The target was a DUF1128 domain-containing protein.

Target sequence: MNKEQMVNEIIQKLKLVNVGVIKPESIDDNKIDELREIHEMVSKRDSFSPSEMSALTDALGQLRK

Starting minibinder: PSPEQRRTIRELEEKHRIQALGIRAAAARGPEEGRRTARRQYADIGAELEYAGIISPEELERFRRELEASEDPERVFQELMRRVQ

In silico complex, binder last:
Amino acid sequence: MNKEQMVNEIIQKLKLVNVGVIKPESIDDNKIDELREIHEMVSKRDSFSPSEMSALTDALGQLRK
Amino acid sequence: PSPEQRRTIRELEEKHRIQALGIRAAAARGPEEGRRTARRQYADIGAELEYAGIISPEELERFRRELEASEDPERVFQELMRRVQ
């Protein structure tokens, strides 16, 4: 699964209010392994608490260029 | 632990895995920020364990003290989770 697919699936799964906040092209290509880790965690669940959402959003932000 | 308590432990372990991402992000901004975030989040899990009857109030207080004293809150948390298995 490529970077664009993982980012789009994460956005959909987290039901992000502002879809334009995190875009595939803003993710550092050197951090694909970290992105894959987040994708795996998100794919296991259907819902997330506010604290989990905050942690996931913060982690995704750290992957931006 | 009872079957219900085991389910709670597994749910809290899943919560911890997600929270670890946030702790890692905080640590990238500064090690002390990472430790403060970890202490706060692990204390919350400890309180949930106590509420579910998995640890005693005395064990929760001991855990809170160990968290505040440690430069490695993750180690303190993992020791607790190992004990409740």
């Amino acid at each position: 699964m490529n970077k664009e697919q993982m980012v789009n699936e994460i956005i959909q799964k987290l039901k992000l209010v502002n879809v334009g906040v995190i875009k595939p092209e803003s993710i550092d290509d050197n951090k694909i392994d970290e992105l894959r880790e987040i994708h795996e965690m998100v794919s296991k669940r259907d819902s997330f608490s506010p604290s989990e959402m905050s942690a996931l959003t913060d982690a995704l932000g750290q992957l931006r260029k | 632990p009872s079957p219900e308590q085991r389910r709670t432990i597994r749910e809290l372990e899943e919560k911890h895995r997600i929270q670890a991402l946030g702790i890692r992000a905080a640590a990238a901004r500064g090690p002390e920020e990472g430790r403060r975030t970890a202490r706060r989040q692990y204390a919350d899990i400890g309180a949930e364990l106590e509420y579910a009857g998995i640890i005693s109030p005395e064990e929760l207080e001991r855990f809170r003290r160990e968290l505040e004293a440690s430069e490695d809150p993750e180690r303190v948390f993992q020791e607790l989770m190992r004990r409740v298995q």

All structures and binding effects described here were predicted by computation, and none is an experimental finding.

Following A25L, the target was predicted to be bound less well than by the starting design, which served as the reference. In the binder's first helix, A25 had rested against target D58 and Q62. With leucine there, the binder could not be placed on the target with confidence. The site may have had too little room for a side chain larger than alanine's methyl group.

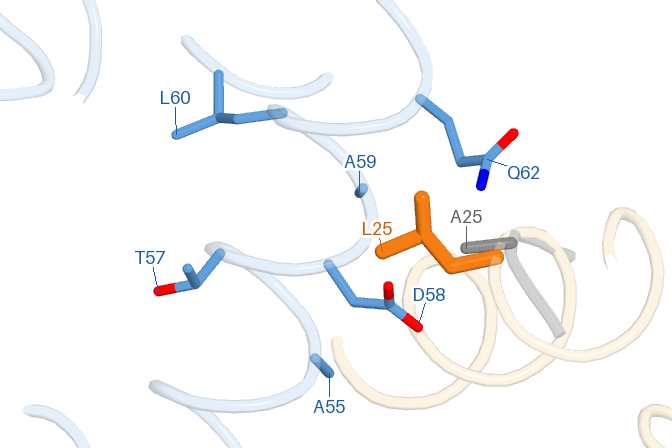
A25L laid onto the earlier design's pose, with the old side chain gray, the new one orange and target residues, including D58, A59 and Q62, blue. Here and below, any dashes link polar atoms that lie close in one sampled model; the discussion ignores those that don't recur across predictions.

R24P left the binder's modelled hold on the target looser than the reference's. R24, also in the first helix, had formed a salt bridge with target E37, whereas proline only grazed target Q62. Binder R17 gained packing against target M41, and binder Q19 a hydrogen bond to target S51, but binder I18 lost target F48 and binder R29 lost its salt bridge to target D58. Besides removing a charge, proline may have distorted the helix.

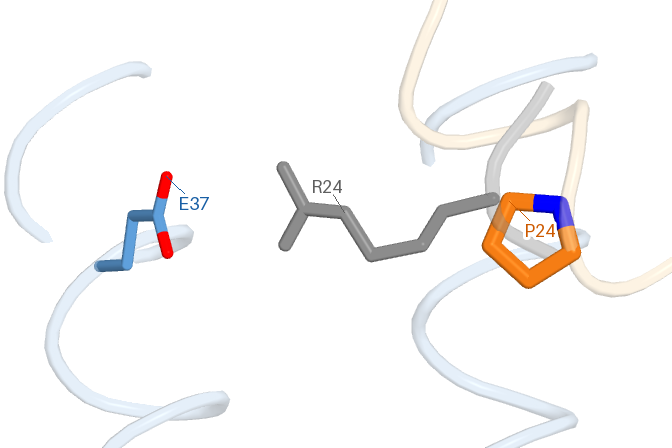
R24P on the binder, shown with target E37.

R24Y: a far worse binder than the reference, by prediction. Tyrosine had no positive charge to take over the arginine's pairing with target E37, and no reliable bound arrangement emerged. A rigid aromatic ring was probably a poor substitute for a long, flexible side chain reaching toward a carboxylate.

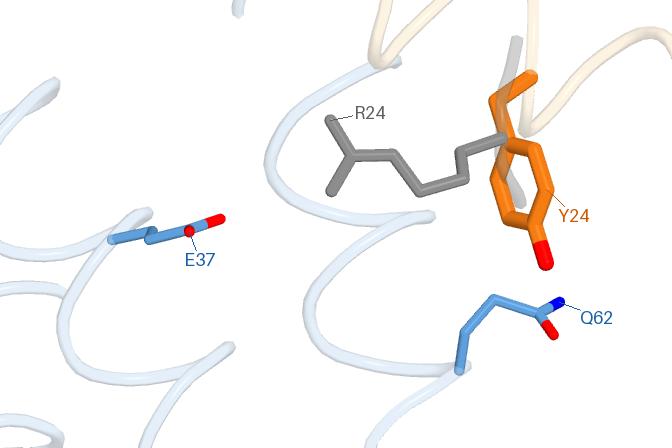
R24Y on the binder, shown with target E37 and Q62.

Predicted binding after R17F deteriorated sharply against the reference. R17, in the binder's first helix, had only brushed target M41. Although phenylalanine often packs well against methionine, this variant yielded no trustworthy complex. The light original contact did not explain so large a loss.

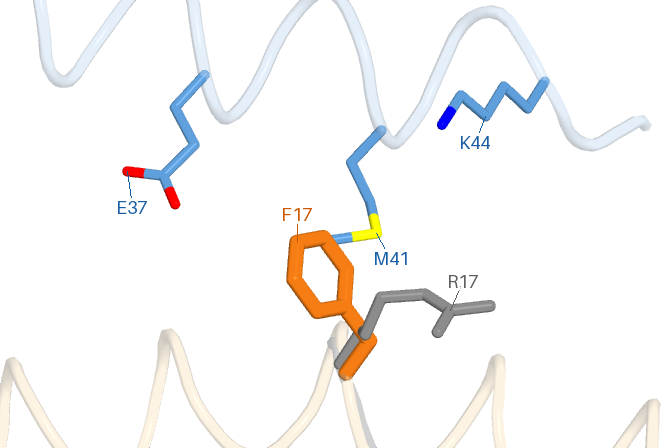
R17F on the binder, near target E37, M41 and K44.

I'd call R17Y a loser for predicted binding, compared with the reference. The arginine's glancing contact with target M41 again gave way to an uncertain placement of the binder. The setback was smaller than with phenylalanine, but together the two variants suggested that an aromatic ring fitted this position poorly, with or without a hydroxyl.

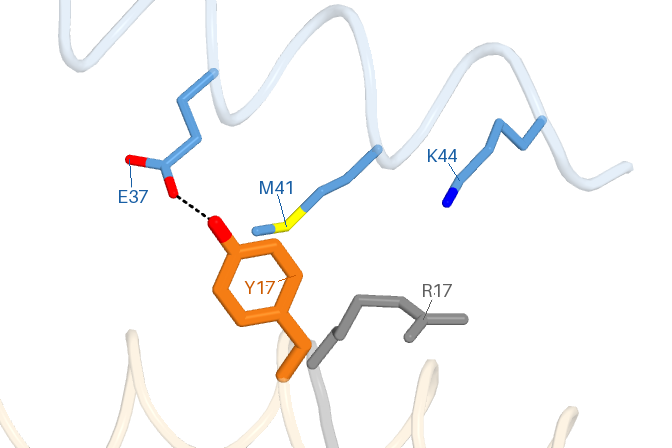
R17Y on the binder, near target E37, M41 and K44.

With L21Y, the target was expected to be bound far more weakly than by the reference. L21, in the binder's first helix, had packed against target E37 and M41, and the tyrosine variant had no dependable docking position. Leucine is well suited to methionine and to the nonpolar stem of glutamate; a longer, flat side chain with a polar tip probably could not occupy the same space.

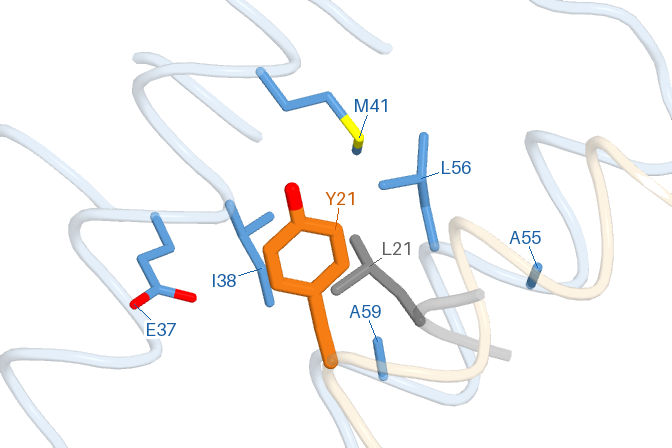
L21Y on the binder, among target residues including E37, I38, M41 and L56.

R24N loosened the computed hold on the target relative to the reference. The salt bridge to target E37 disappeared, and the short, neutral asparagine found no lasting partner. Binder Q19 gained a hydrogen bond to target S51, which evidently did not compensate. Because asparagine has neither proline's constrained backbone nor tyrosine's bulk, the missing salt bridge was the simplest explanation common to all three.

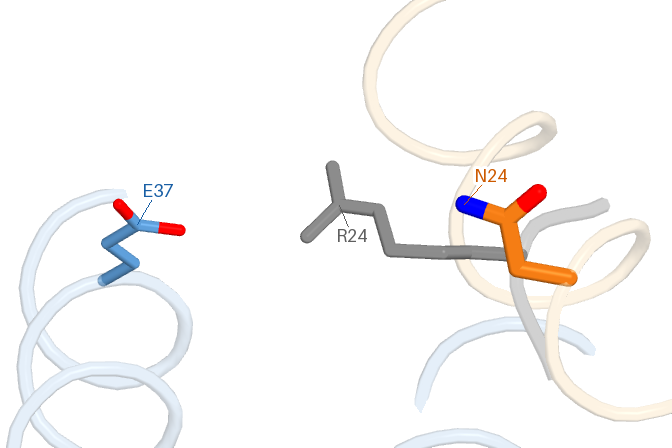
R24N on the binder, shown with target E37.

I18A: no appreciable change from the reference in predicted binding. In the binder's first helix, I18 had lain against target F48, E52 and L56. Alanine kept E52 and L56 but lost F48, while binder R17 gained packing with target M41 and binder L21 with target I38. Those gains may have offset the smaller hydrophobic side chain. The mutation was not kept.

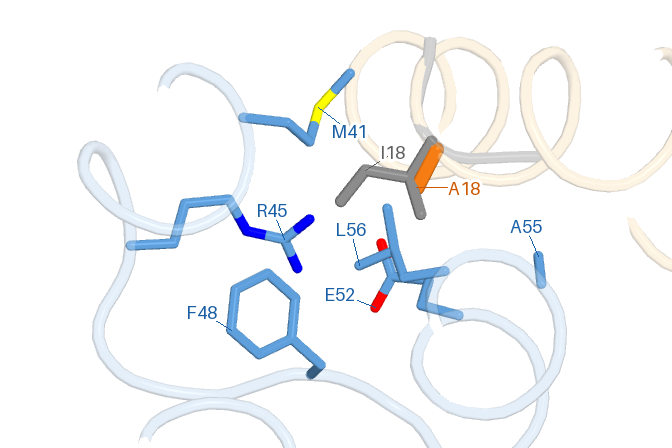
I18A on the binder, with target residues including F48, E52 and L56.

Modelled binding of the target after D44E improved over the reference. D44, in the binder's second helix, had made no consistent contact with the target, but glutamate formed a hydrogen bond to target S51. Binder A25 also gained a backbone hydrogen bond to target Q62. The charge was unchanged, so the likely benefit was reach, with one extra methylene bringing the carboxylate to the serine. This variant became the reference.

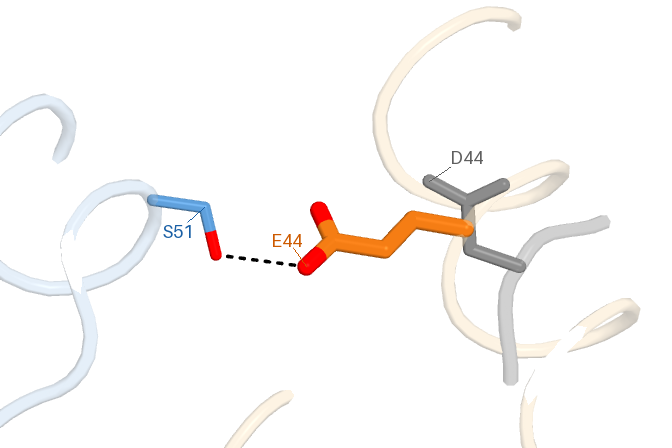
D44E on the binder, shown with target S51.

I'd rate L21G a heavy loser for predicted binding against the new reference. Leucine's packing on target E37 and M41 was reduced to faint contacts with target E34, E37 and L63, and the binder shifted. Binder K15 gained a hydrogen bond to target S51, and both it and binder I18 settled against target A55. However, binder K15, I18 and A25 lost their packing on target E52, F48 and D58, respectively. The leucine appeared to help seat the whole helix.

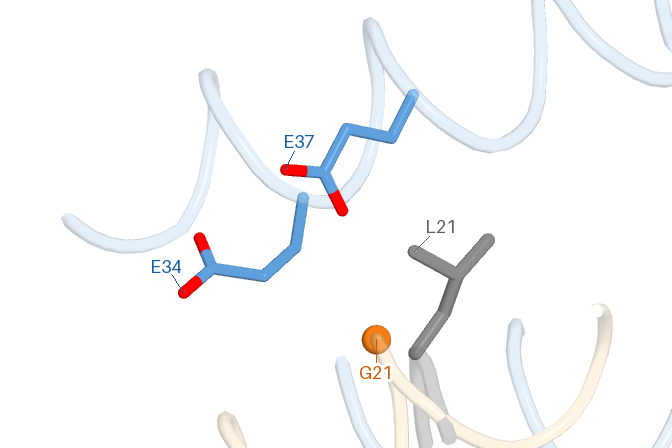
L21G with the old binder laid onto the new pose, near target E34 and E37.

Following Q19N, the target was predicted to be bound less well than by the reference. Q19, in the binder's first helix, had skimmed target S51 and A55, and asparagine made similarly faint contacts with these and target E52. The backbone hydrogen bond between binder A25 and target Q62 was lost. Shortening the amide side chain may have subtly altered how the helix sat, without adding any firm contact in return.

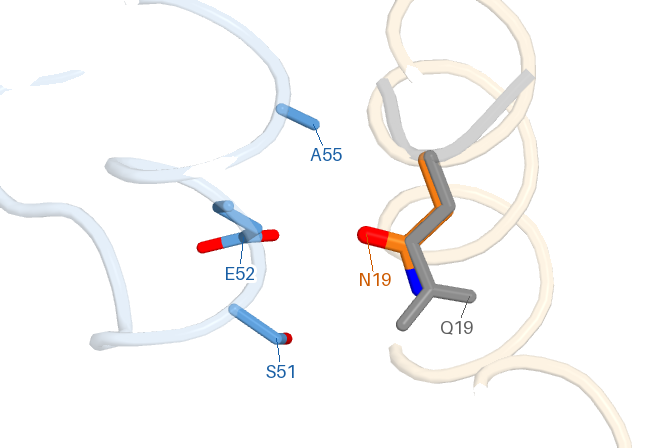
Q19N on the binder, near target S51, E52 and A55.

R24V left the expected hold on the target much looser than the reference's. Valine could not reproduce the salt bridge to target E37, and the binding geometry became uncertain. Its branching close to the backbone also tends to be unfavorable in helices, which may have added to the cost of losing the charge.

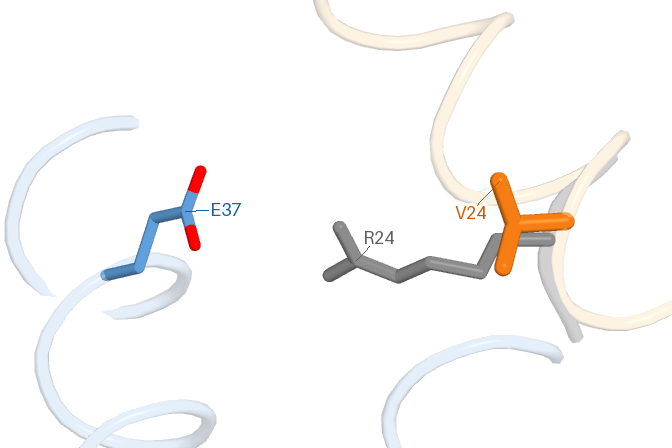
R24V on the binder, shown with target E37.

Q19L: a better predicted binder than the reference. Where glutamine had made only marginal contact with target S51 and A55, leucine packed against target S51 and E52. Even polar residues offer carbon surfaces, and leucine probably covered them better than either amide had; its preference for helices may also have helped. The mutation was carried forward, making D44E+Q19L the reference.

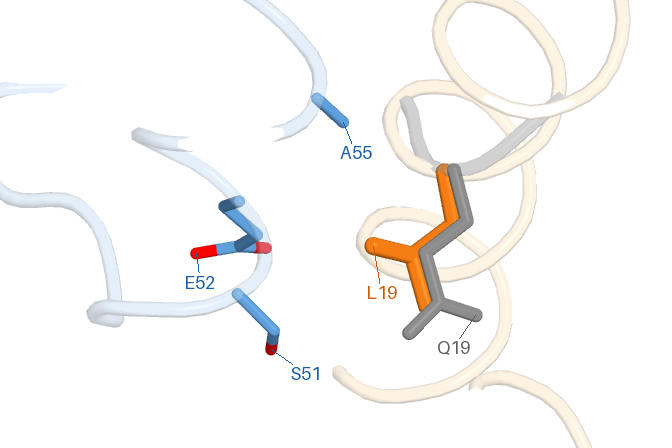
Q19L on the binder, near target S51, E52 and A55.

Computed binding deteriorated greatly when A25L was made on this reference. Leucine retained alanine's packing against target D58 and Q62 and added target A59, which binder L21 now reached too. However, the salt bridge from binder R29 to target D58 was lost. The extra bulk plausibly disturbed that pairing a helical turn away, an example of added packing accompanying a poorer design.

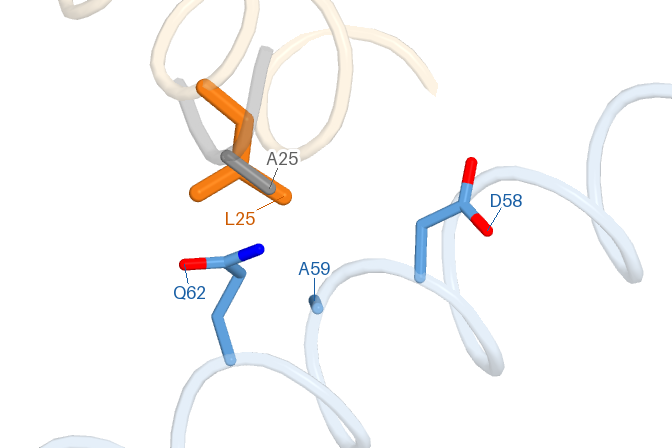
A25L on the binder, near target D58, A59 and Q62.

I'd call A20G neutral for predicted binding, relative to the reference. Although it lay between binder L19 and L21 in the first helix, position 20 made no sustained contact with the target as either alanine or glycine. Glycine generally makes a helix less stable, but no clear cost appeared here, and the reference kept its alanine.

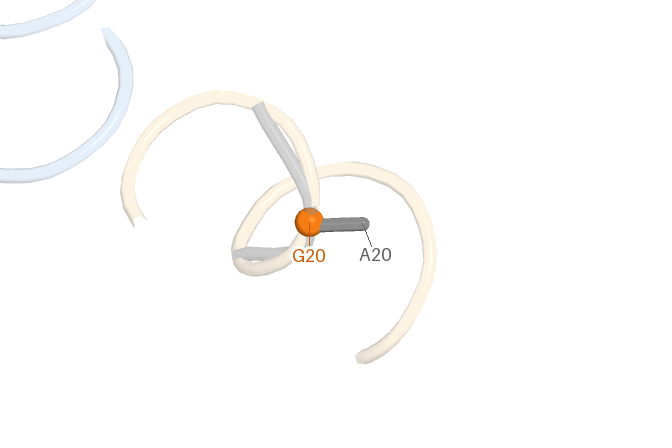
A20G on the binder, with no target residue close enough to be drawn.

With R65E, the target was expected to be bound about as well as by the reference. This position lay in the binder's third helix, where neither arginine nor glutamate engaged the target. The charge reversal was presumably too far from the interface to matter, and it was not adopted.

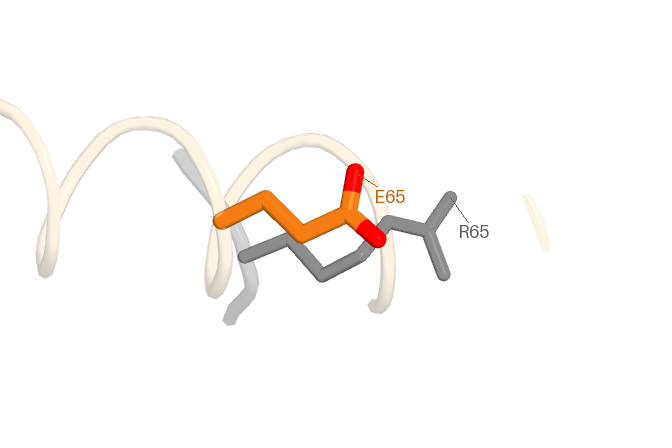
R65E on the binder, with no target residue near enough to show.

E68Y left the modelled hold on the target much as it was in the reference. Also in the binder's third helix, the glutamate had no regular partner on the target, and tyrosine acquired none. The aromatic ring apparently had no target surface within reach, and the reference stayed unchanged.

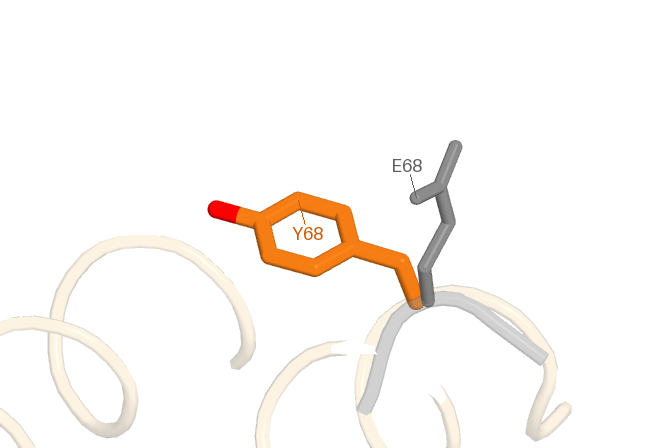
E68Y on the binder, with no target residue within drawing distance.

E44Y: a far worse binder than the reference, as predicted by computation. The hydrogen bond from binder E44 to target S51 vanished, and tyrosine made no stable contact in its place. Tyrosine can form hydrogen bonds, but its ring probably could not present the hydroxyl where one was needed. Together with the original aspartate, this suggested that both length and geometry mattered here.

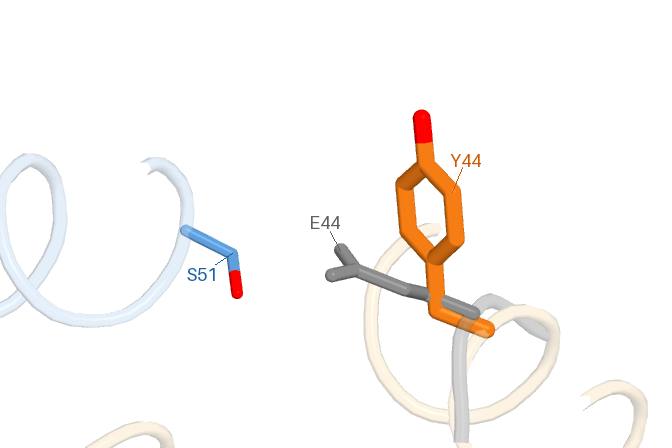
E44Y on the binder, shown with target S51.

Predicted binding after R17E remained comparable to the reference's. The arginine's slight contact with target M41 was exchanged for a salt bridge between the glutamate and target K44. Exposed salt bridges often yield little because both partners must give up interactions with water, which may be why this one brought no clear gain. The mutation was not retained.

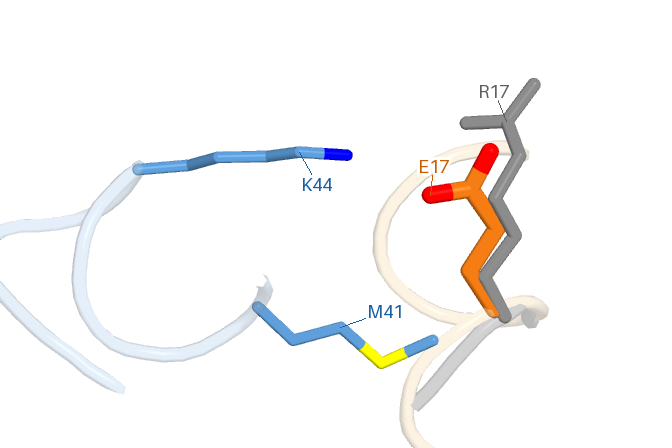
R17E on the binder, near target M41 and K44.

The best design overall was D44E+Q19L, which had a confidently modelled interface and was predicted to bind far better than the starting minibinder.

Final sequence: PSPEQRRTIRELEEKHRILALGIRAAAARGPEEGRRTARRQYAEIGAELEYAGIISPEELERFRRELEASEDPERVFQELMRRVQ

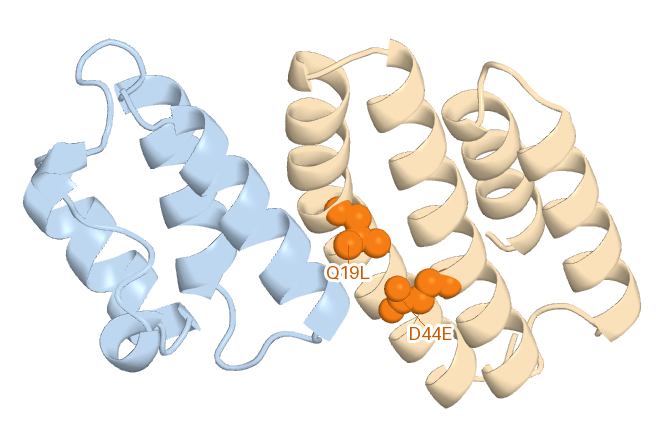
The whole final complex, with the target pale blue, the binder pale orange and the side chains changed by D44E+Q19L as orange spheres.

Against this target, the predictions favored a binder whose first helix combined close packing with salt bridges to acidic residues. Binder R24 paired with target E37, and every replacement tried fared worse. Binder R29 paired with target D58, although it was never itself mutated. The preferred packing residues were leucine at binder position 21, against target E37 and M41, and a small alanine at 25, against target D58 and Q62. Binder K15 lay against target E52, and binder I18 against target F48, E52 and L56, though alanine served about as well at 18. The predicted gains came around target S51, from a hydrophobic leucine at binder position 19 and a glutamate at 44 long enough to form a hydrogen bond from the second helix.

On the binder, the predictions argued against removing R24, enlarging A25 to leucine, putting glycine or tyrosine at 21, shortening position 19 to asparagine, and placing the tested aromatic rings at 17 or 44. Mutations at binder positions 20, 65 and 68, which had no lasting contact with the target, made little difference. Overall, they favored side chains sized to meet the target surface while leaving the existing salt bridges intact.